Target, a bacterial DUF2442 domain-containing protein: MKWQEWTSAADNASLWQGREEKGLLKAEHLSDYVLRLWFQDGLDVSLYELDFYPLVVEENPGGVFAPLKDKERFQQVRGEYALIWPNPETGAYDEHAIDIAPECVRFFCERYGNPLKVAEKRMAPS

Starting design, a 65-residue minibinder: MIKIWEFKLKDLKVKLIQYDDGTYKAIVEDKNGIYESDFSVVEIEDDIFLLVKFGKRSYLFEIKN

Here is the predicted structure of the unmutated complex.
Amino acid sequence: MKWQEWTSAADNASLWQGREEKGLLKAEHLSDYVLRLWFQDGLDVSLYELDFYPLVVEENPGGVFAPLKDKERFQQVRGEYALIWPNPETGAYDEHAIDIAPECVRFFCERYGNPLKVAEKRMAPS
Amino acid sequence: MIKIWEFKLKDLKVKLIQYDDGTYKAIVEDKNGIYESDFSVVEIEDDIFLLVKFGKRSYLFEIKN
């Protein structure tokens, strides 16, 4: 007997949209597959640490992130708007580079990331 | 058993097909045709996601089981 299961589709717009208030500002590689990520969050900056092991290592075979299993490739990340890694064939940040949209990164950060407090400068009352 | 998920966003229809051997295929349909797409299926804890690259954009769908 053949089975067909249909699940309700998740609307990309229902997750969240990265806009000027929540845009990715910077990415820093810490170790292994862990990145520290800064987002514009209105007038503030939000900071997360996120382990990309599930996206890079636990993805389906031949998925788009498979080249990043090589940690030397993974650490070449840039995060000035989207997360981007060099094209595995050319080594350049060209149109075939590996990328993740900033709204997707923020969604993963909010659900699975470790939020960190950004140090605040305060006017001491004394 | 073959499992099929269907997602819709604007004028795109996306199908994720899982075959008996556990391998996947992703198909995107727009106004102009039907295309196989680059994709990743990612399991994080108990959550499963489909990330599909179509054109110069990535689309994220949550797969409900």
């Amino acid at each position: 007997m053949k089975w067909q299961e249909w699940t309700s589709a998740a609307d990309n717009a229902s997750l969240w949209q990265g806009r000027e208030e929540k845009g990715l500002l910077k990415a820093e590689h810490l170790s292994d597959y862990v990145l520290r990520l800064w987002f514009q969050d209105g007038l503030d900056v939000s900071l997360y640490e996120l382990d990309f092991y599930p996206l890079v290592v636990e993805e389906n075979p031949g998925g788009v992130f498979a080249p990043l299993k090589d940690k030397e490739r993974f650490q070449q990340v840039r995060g000035e708007y989207a997360l981007i890694w060099p094209n595995p064939e050319t080594g350049a940040y060209d149109e075939h580079a590996i990328d993740i949209a900033p709204e997707c990164v923020r969604f993963f950060c909010e659900r699975y990331g470790n939020p960190l407090k950004v140090a605040e400068k305060r006017m001491a009352p004394s | 058993m073959i499992k099929i998920w269907e997602f819709k966003l604007k004028d795109l229809k996306v199908k994720l097909i899982q075959y008996d051997d556990g391998t996947y295929k992703a198909i995107v349909e727009d106004k102009n045709g039907i295309y196989e797409s680059d994709f990743s299926v990612v399991e994080i804890e108990d959550d499963i996601f489909l990330l599909v690259k179509f054109g110069k954009r990535s689309y994220l769908f949550e797969i409900k089981n």

The site centred on a hydrophobic patch formed by the target's P54, L55, F65, C104, F107, F108 and Y112, which the binder covered with its strand residues V42, I44, F49, L51 and L60. Around that patch, binder D47 and E62 formed salt bridges with target R111, binder K53 paired with target D99, and the binder's first strand lay against target W6 and A9. All structures and binding outcomes here were computed rather than measured.

When E45G+L60P was introduced into the starting design, predicted binding was weakened. Binder E45 had rested on target Y112 from a loop, and L60, in strand 7, had sat against target C104, F107 and F108. The mutant could not be placed reliably on the target. Glycine removes a side chain and proline tends to disrupt a strand, so either could have contributed, and neither was kept.

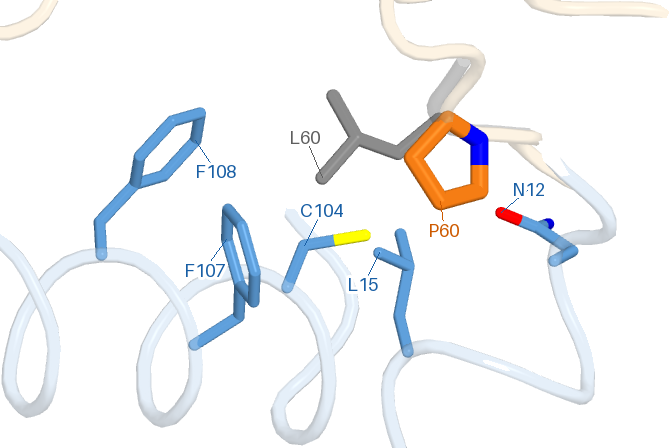
Binder L60P, overlaid on the earlier pose, with the old side chain in gray, the new one in orange and target residues including C104, F107 and F108 in blue. In every panel, a dashed line is a polar contact in that particular model; only those that persist from model to model count as bonds in the text.

Modelled engagement of the target by the E62Y mutant waned sharply. Binder E62, in strand 7, had formed a salt bridge with target R111, and with tyrosine there no dependable binding mode emerged. The likely cost was the loss of a negative charge beside the arginine, so E62 stayed.

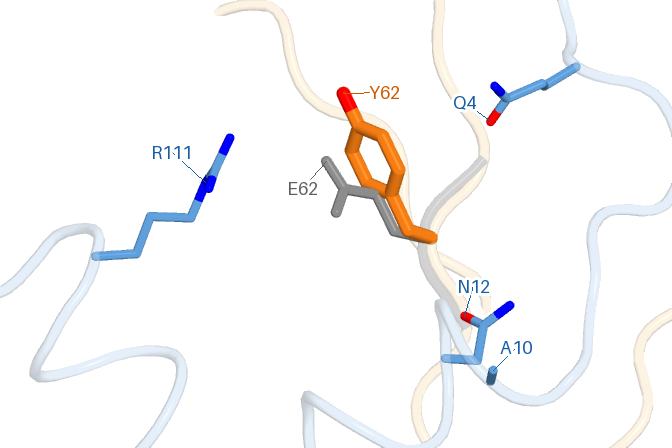
Binder E62Y with target Q4, A10, N12 and R111.

L60P on its own seemed to diminish predicted affinity greatly. The leucine's contacts with target C104, F107 and F108 again gave way to an uncertain placement. Proline offers less hydrophobic reach and lacks the backbone NH used in strand pairing, so it probably harmed both the contact and the sheet. The contacts did not explain why it fared worse alone than with E45G. The starting design remained the best design so far.

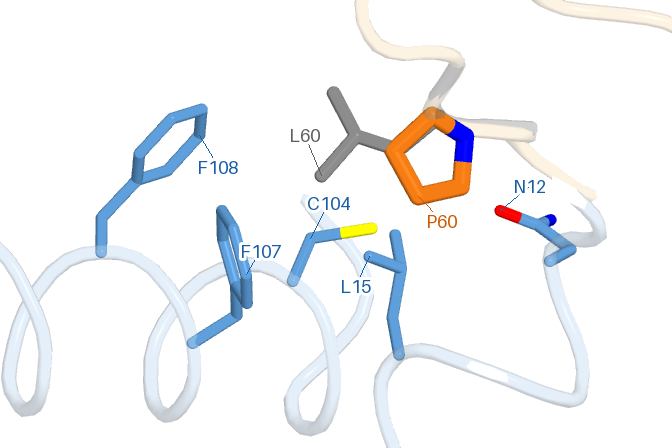
Binder L60P, overlaid on the earlier pose, near target C104, F107 and F108.

With L9Y in the starting design, computed binding improved. Binder L9, in strand 1, had only grazed target A13, whereas the tyrosine lay against A13 and W16 and hydrogen-bonded to target E20. A longer aromatic side chain with a polar tip plausibly suited a spot where a tryptophan sat near a carboxylate. Elsewhere, binder R57 gained contacts with target Y81, D99 and A101, although others were lost, including that of binder L60 with target F107. L9Y was carried forward.

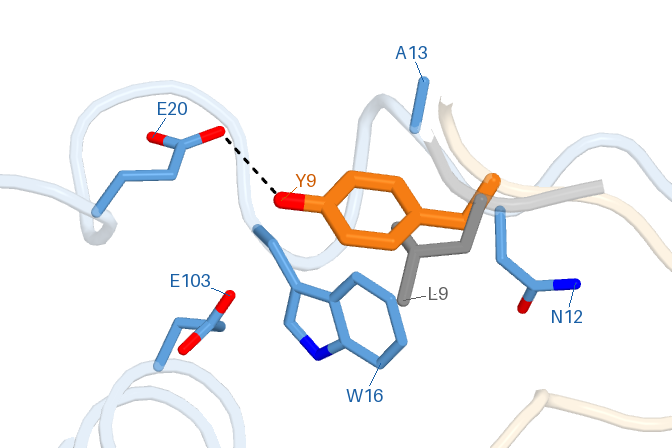
Binder L9Y, with the old binder overlaid on the new pose, among target A13, W16 and E20.

Predicted engagement by the F39Y+K56R mutant waned relative to the L9Y design. Binder position 39, in strand 5, made only glancing contact with either ring. In a binder loop, R56 kept the lysine's contact with target E95 and added a salt bridge to target D99. However, binder Y9 lost its contact with target A13, and binder K10 lost a salt bridge to target E20. Those losses may have outweighed the new pairing, and both changes were dropped.

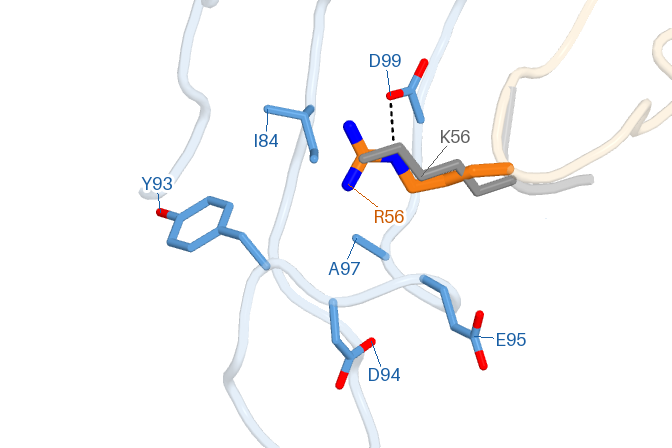
Binder K56R near target E95, A97 and D99.

F49L appeared to lower the expected affinity. Binder F49, in strand 6, had touched target F107, F108 and Y112, while leucine reached only the latter two. Binder Y9 and K10 also lost their polar links to target E20. Leucine preserved the hydrophobic character, but a phenyl ring probably filled this aromatic cluster better, so F49 was retained.

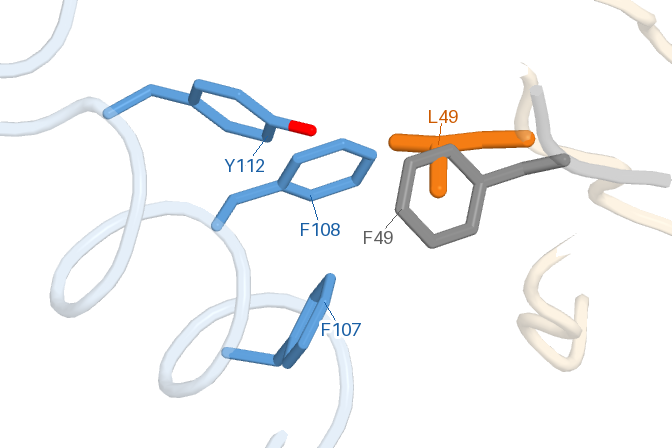
Binder F49L with target F107, F108 and Y112.

When E6W+F7Y was introduced into the best design so far, modelled binding was greatly weakened. In strand 1, binder E6 had shared a backbone hydrogen bond with target A10, and F7 had leaned on target W6. The mutant had no trustworthy position on the target. Extra bulk may have disturbed the close approach of this strand to the target loop, but the two changes were not separated, and both were discarded.

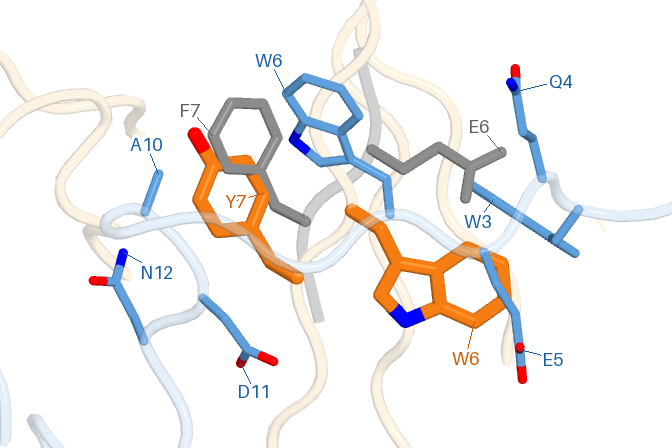
Binder E6W+F7Y near target E5, W6, A10 and N12.

Computed engagement by the F49S mutant fell steeply. The ring that had met target F107, F108 and Y112 was gone, and the complex could no longer be modelled with confidence. Small, polar serine has little to offer three aromatic side chains, which would account for a larger penalty than leucine incurred. The L9Y design stayed in place.

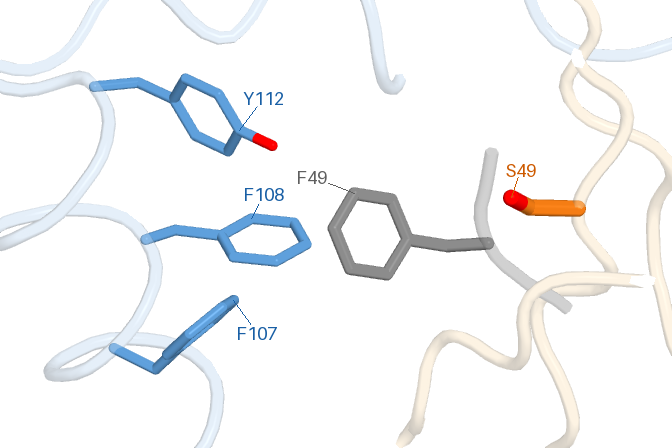
Binder F49S, overlaid on the earlier pose, beside target F107, F108 and Y112.

D47E+F49W+R57F seemed to cut predicted affinity severely. Binder D47 had bonded to target R111 and Y112, F49 had occupied the aromatic cluster, and R57 had touched target Y81 and A101 while pairing with D99. No reliable arrangement replaced these contacts. The longer acid, the larger ring or the lost positive charge could each have been responsible, so this did not settle whether position 49 could hold tryptophan. None was kept.

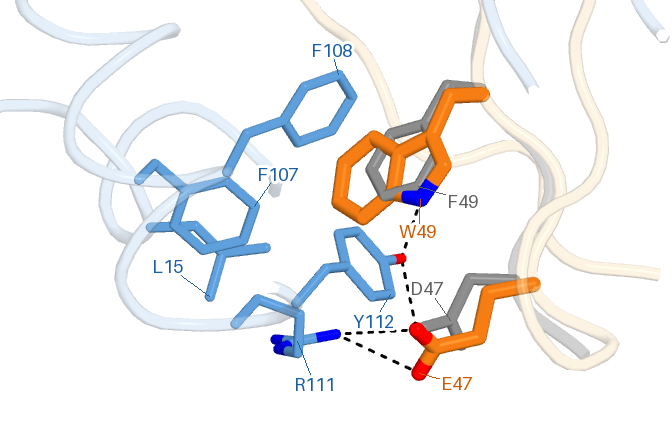
Binder D47E+F49W with target F107, F108, R111 and Y112.

When K53W was added to the L9Y design, predicted binding improved. Binder K53, in strand 6, had by then been resting only against target V64. Tryptophan covered both V64 and F65 and hydrogen-bonded to the backbone and side chain of target D99. An indole combines a broad nonpolar face with an NH donor, which probably suited this border between hydrophobic and acidic surface. The binder also shifted, bringing its S40 against target F65 and drawing its W5 away from target W6. K53W joined L9Y in the best design so far.

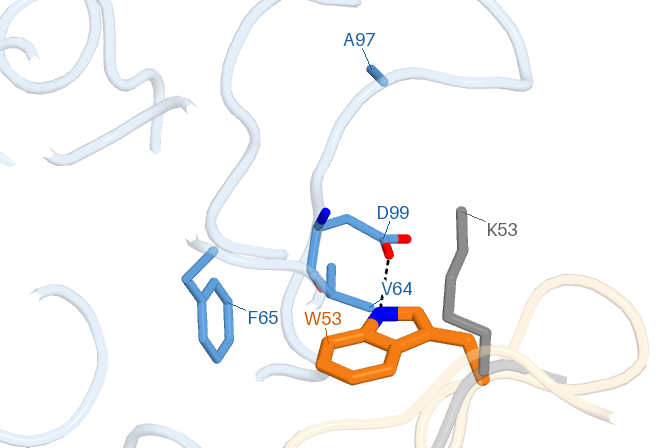
Binder K53W with target V64, F65, A97 and D99.

Modelled engagement by the E6K+V41I+W53K mutant dropped heavily. Binder K6 gained a salt bridge to target E5, where the glutamate had made only light contacts nearby. In strand 5, however, I41 lost the backbone hydrogen bonds that valine had made with target N60, and the restored K53 merely brushed target A97. Giving up the tryptophan was a likely cause, given its benefit as a single change, though the other two may have contributed. The set was rejected.

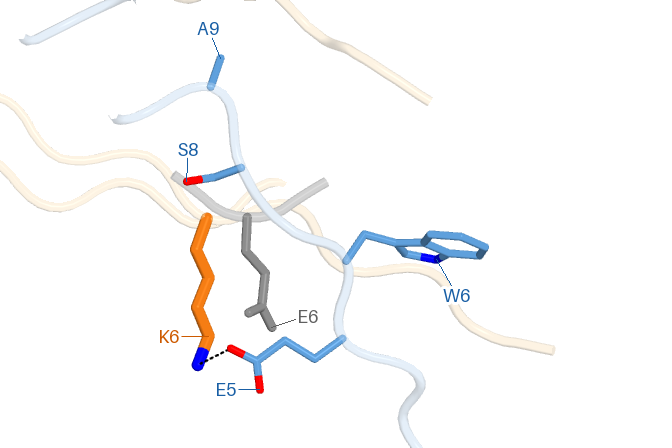
Binder E6K with target E5, W6, S8 and A9.

Y24L appeared to reduce computed affinity. Both side chains at this position in binder strand 3 touched target N60, but with leucine the binder shifted and its V41 lost a backbone-to-backbone hydrogen bond with N60. The tyrosine may therefore have helped hold the binder in line with that target loop, and it was retained.

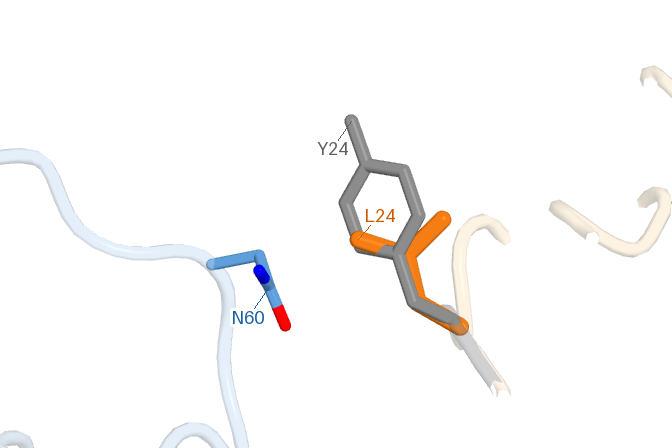
Binder Y24L, with the old binder overlaid on the new pose, beside target N60.

With W5L+V41I+S58T in the best design so far, predicted binding strengthened. Binder W5 had only skimmed target T7 and S8, whereas the smaller leucine settled against W6, T7 and S8. Binder I41 kept a backbone hydrogen bond to target N60 and also reached W6. In strand 7, T58 preserved the serine's hydrogen bond to the backbone of target A101 and added packing against A101 and C104, presumably through its extra methyl group.

Binder K3 and I48 gained contacts with target W6 too, suggesting that a closer fit around that tryptophan mattered. No single change could be credited, and V41I had already appeared in a much poorer combination. All three were carried forward.

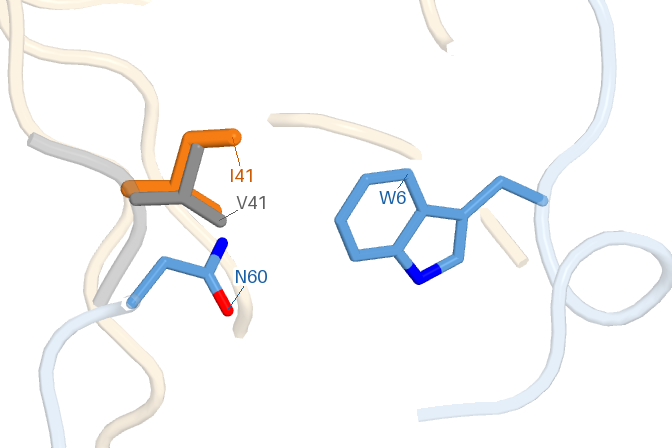
Binder V41I with target W6 and N60.

Expected engagement by the E6S+E43M mutant persisted essentially unchanged. Binder E6 and E43 had both been marginal to the interface. S6 made a backbone hydrogen bond to target S8 and M43 met target M1, while binder K3 lost its hydrogen bond to the backbone of target W6. These peripheral exchanges may have cancelled out, and the pair was not adopted.

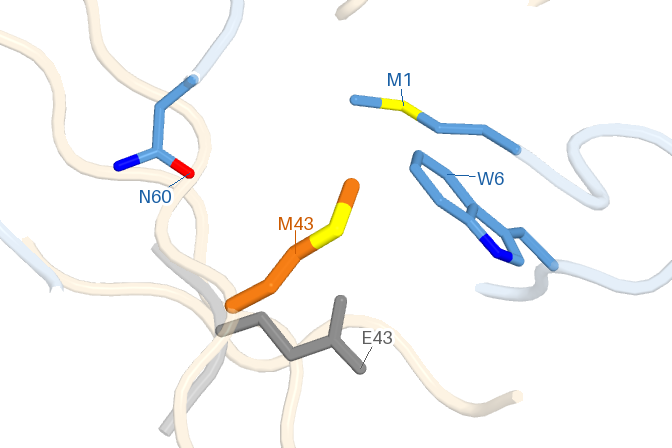
Binder E43M with target M1, W6 and N60.

I44M+F54H seemed to enhance predicted affinity. In strand 5, binder M44 touched the same target residues as the isoleucine had, namely P54, L55, F108 and Y112. Binder position 54 made no consistent target contact before or after. Binder Y24 and F39 gained contacts with target P61, while F39 lost its backbone hydrogen bond to target V64. Flexible methionine may have fitted the hydrophobic patch more comfortably, but the contacts gave no clear explanation and neither change was tested alone. Both were kept.

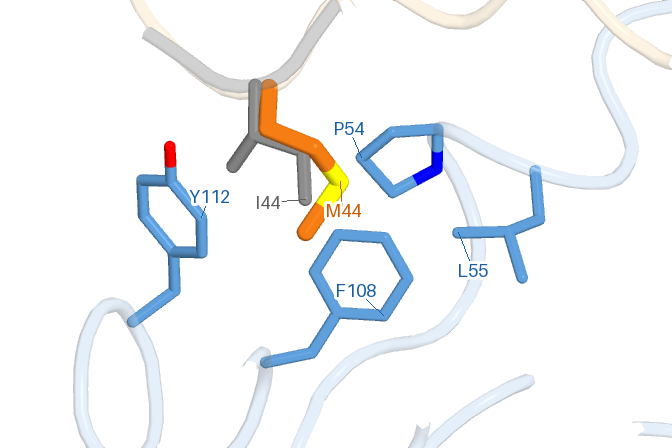
Binder I44M with target P54, L55, F108 and Y112.

When R57N was introduced into that design, computed binding was left about the same. Binder R57, in strand 7, had by this stage formed a salt bridge with target E103, and asparagine found no lasting partner. That bridge apparently contributed little overall, as is common for charge pairs exposed to water. The best design so far kept R57.

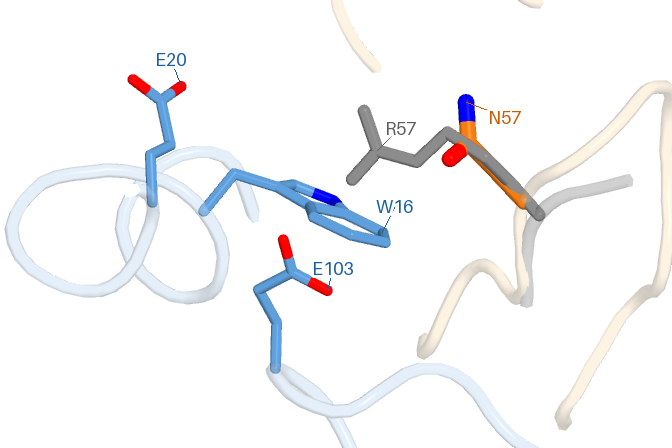
Binder R57N with target W16, E20 and E103.

Predicted engagement by the F39D+I48D+N65Y mutant waned drastically. Binder F39 had lain against target P61 and G62, while I48 in strand 6 and the terminal N65 had both touched target W6. The mutant yielded no credible placement. Putting carboxylates at two nonpolar contacts was a plausible cause, although N65Y could not be excluded, and all three were dropped.

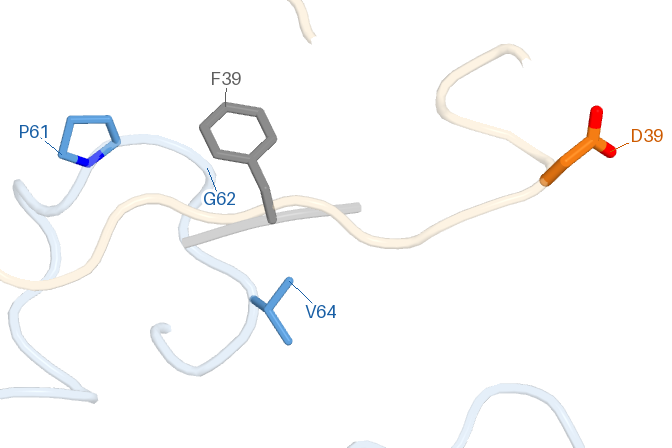
Binder F39D, overlaid on the earlier pose, with target P61, G62 and V64.

The best design overall carried W5L+L9Y+V41I+I44M+K53W+F54H+S58T, had a confidently modelled interface and was predicted to bind far better than the starting design: MIKILEFKYKDLKVKLIQYDDGTYKAIVEDKNGIYESDFSIVEMEDDIFLLVWHGKRTYLFEIKN

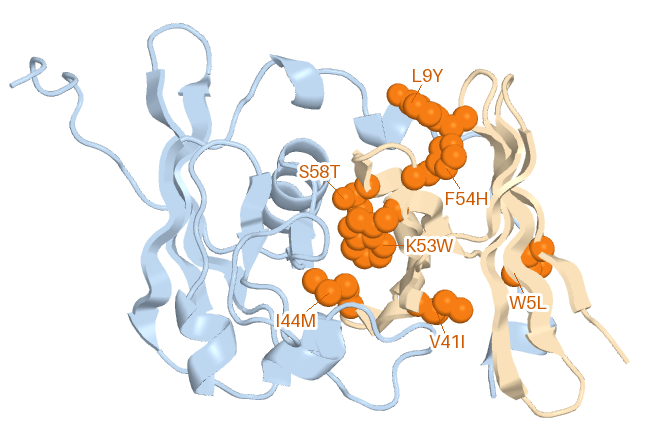
The whole final complex, with the target in pale blue, the binder in pale orange and the side chains that differ from the start as orange spheres.

For this target, the predictions favored a hydrophobic binder face over target L55, F107, F108 and Y112, with phenylalanine at binder position 49, leucine at 60 and methionine at 44, the last tested only alongside H54. Beside it, they favored keeping binder D47 and E62 as acidic partners for target R111. The clearest single gains came from aromatic side chains that could also hydrogen-bond, with binder Y9 facing target W16 and E20, and binder W53 facing target V64, F65 and D99. Binder L5, I41 and T58 were favored as a group, the first two supplying aliphatic contacts around target W6 and the third meeting target A101 and C104.

The predictions argued against proline at binder position 60, a smaller or polar residue at 49, tyrosine in place of the acid at 62 and leucine at 24. With less certainty, because the changes came in groups, they also disfavored added bulk at 6 and 7 and acids at 39 and 48. Mutants that gained a peripheral salt bridge while losing contacts elsewhere were predicted to bind worse, so the modelled preference was for preserving the close nonpolar fit and extending it at the edges.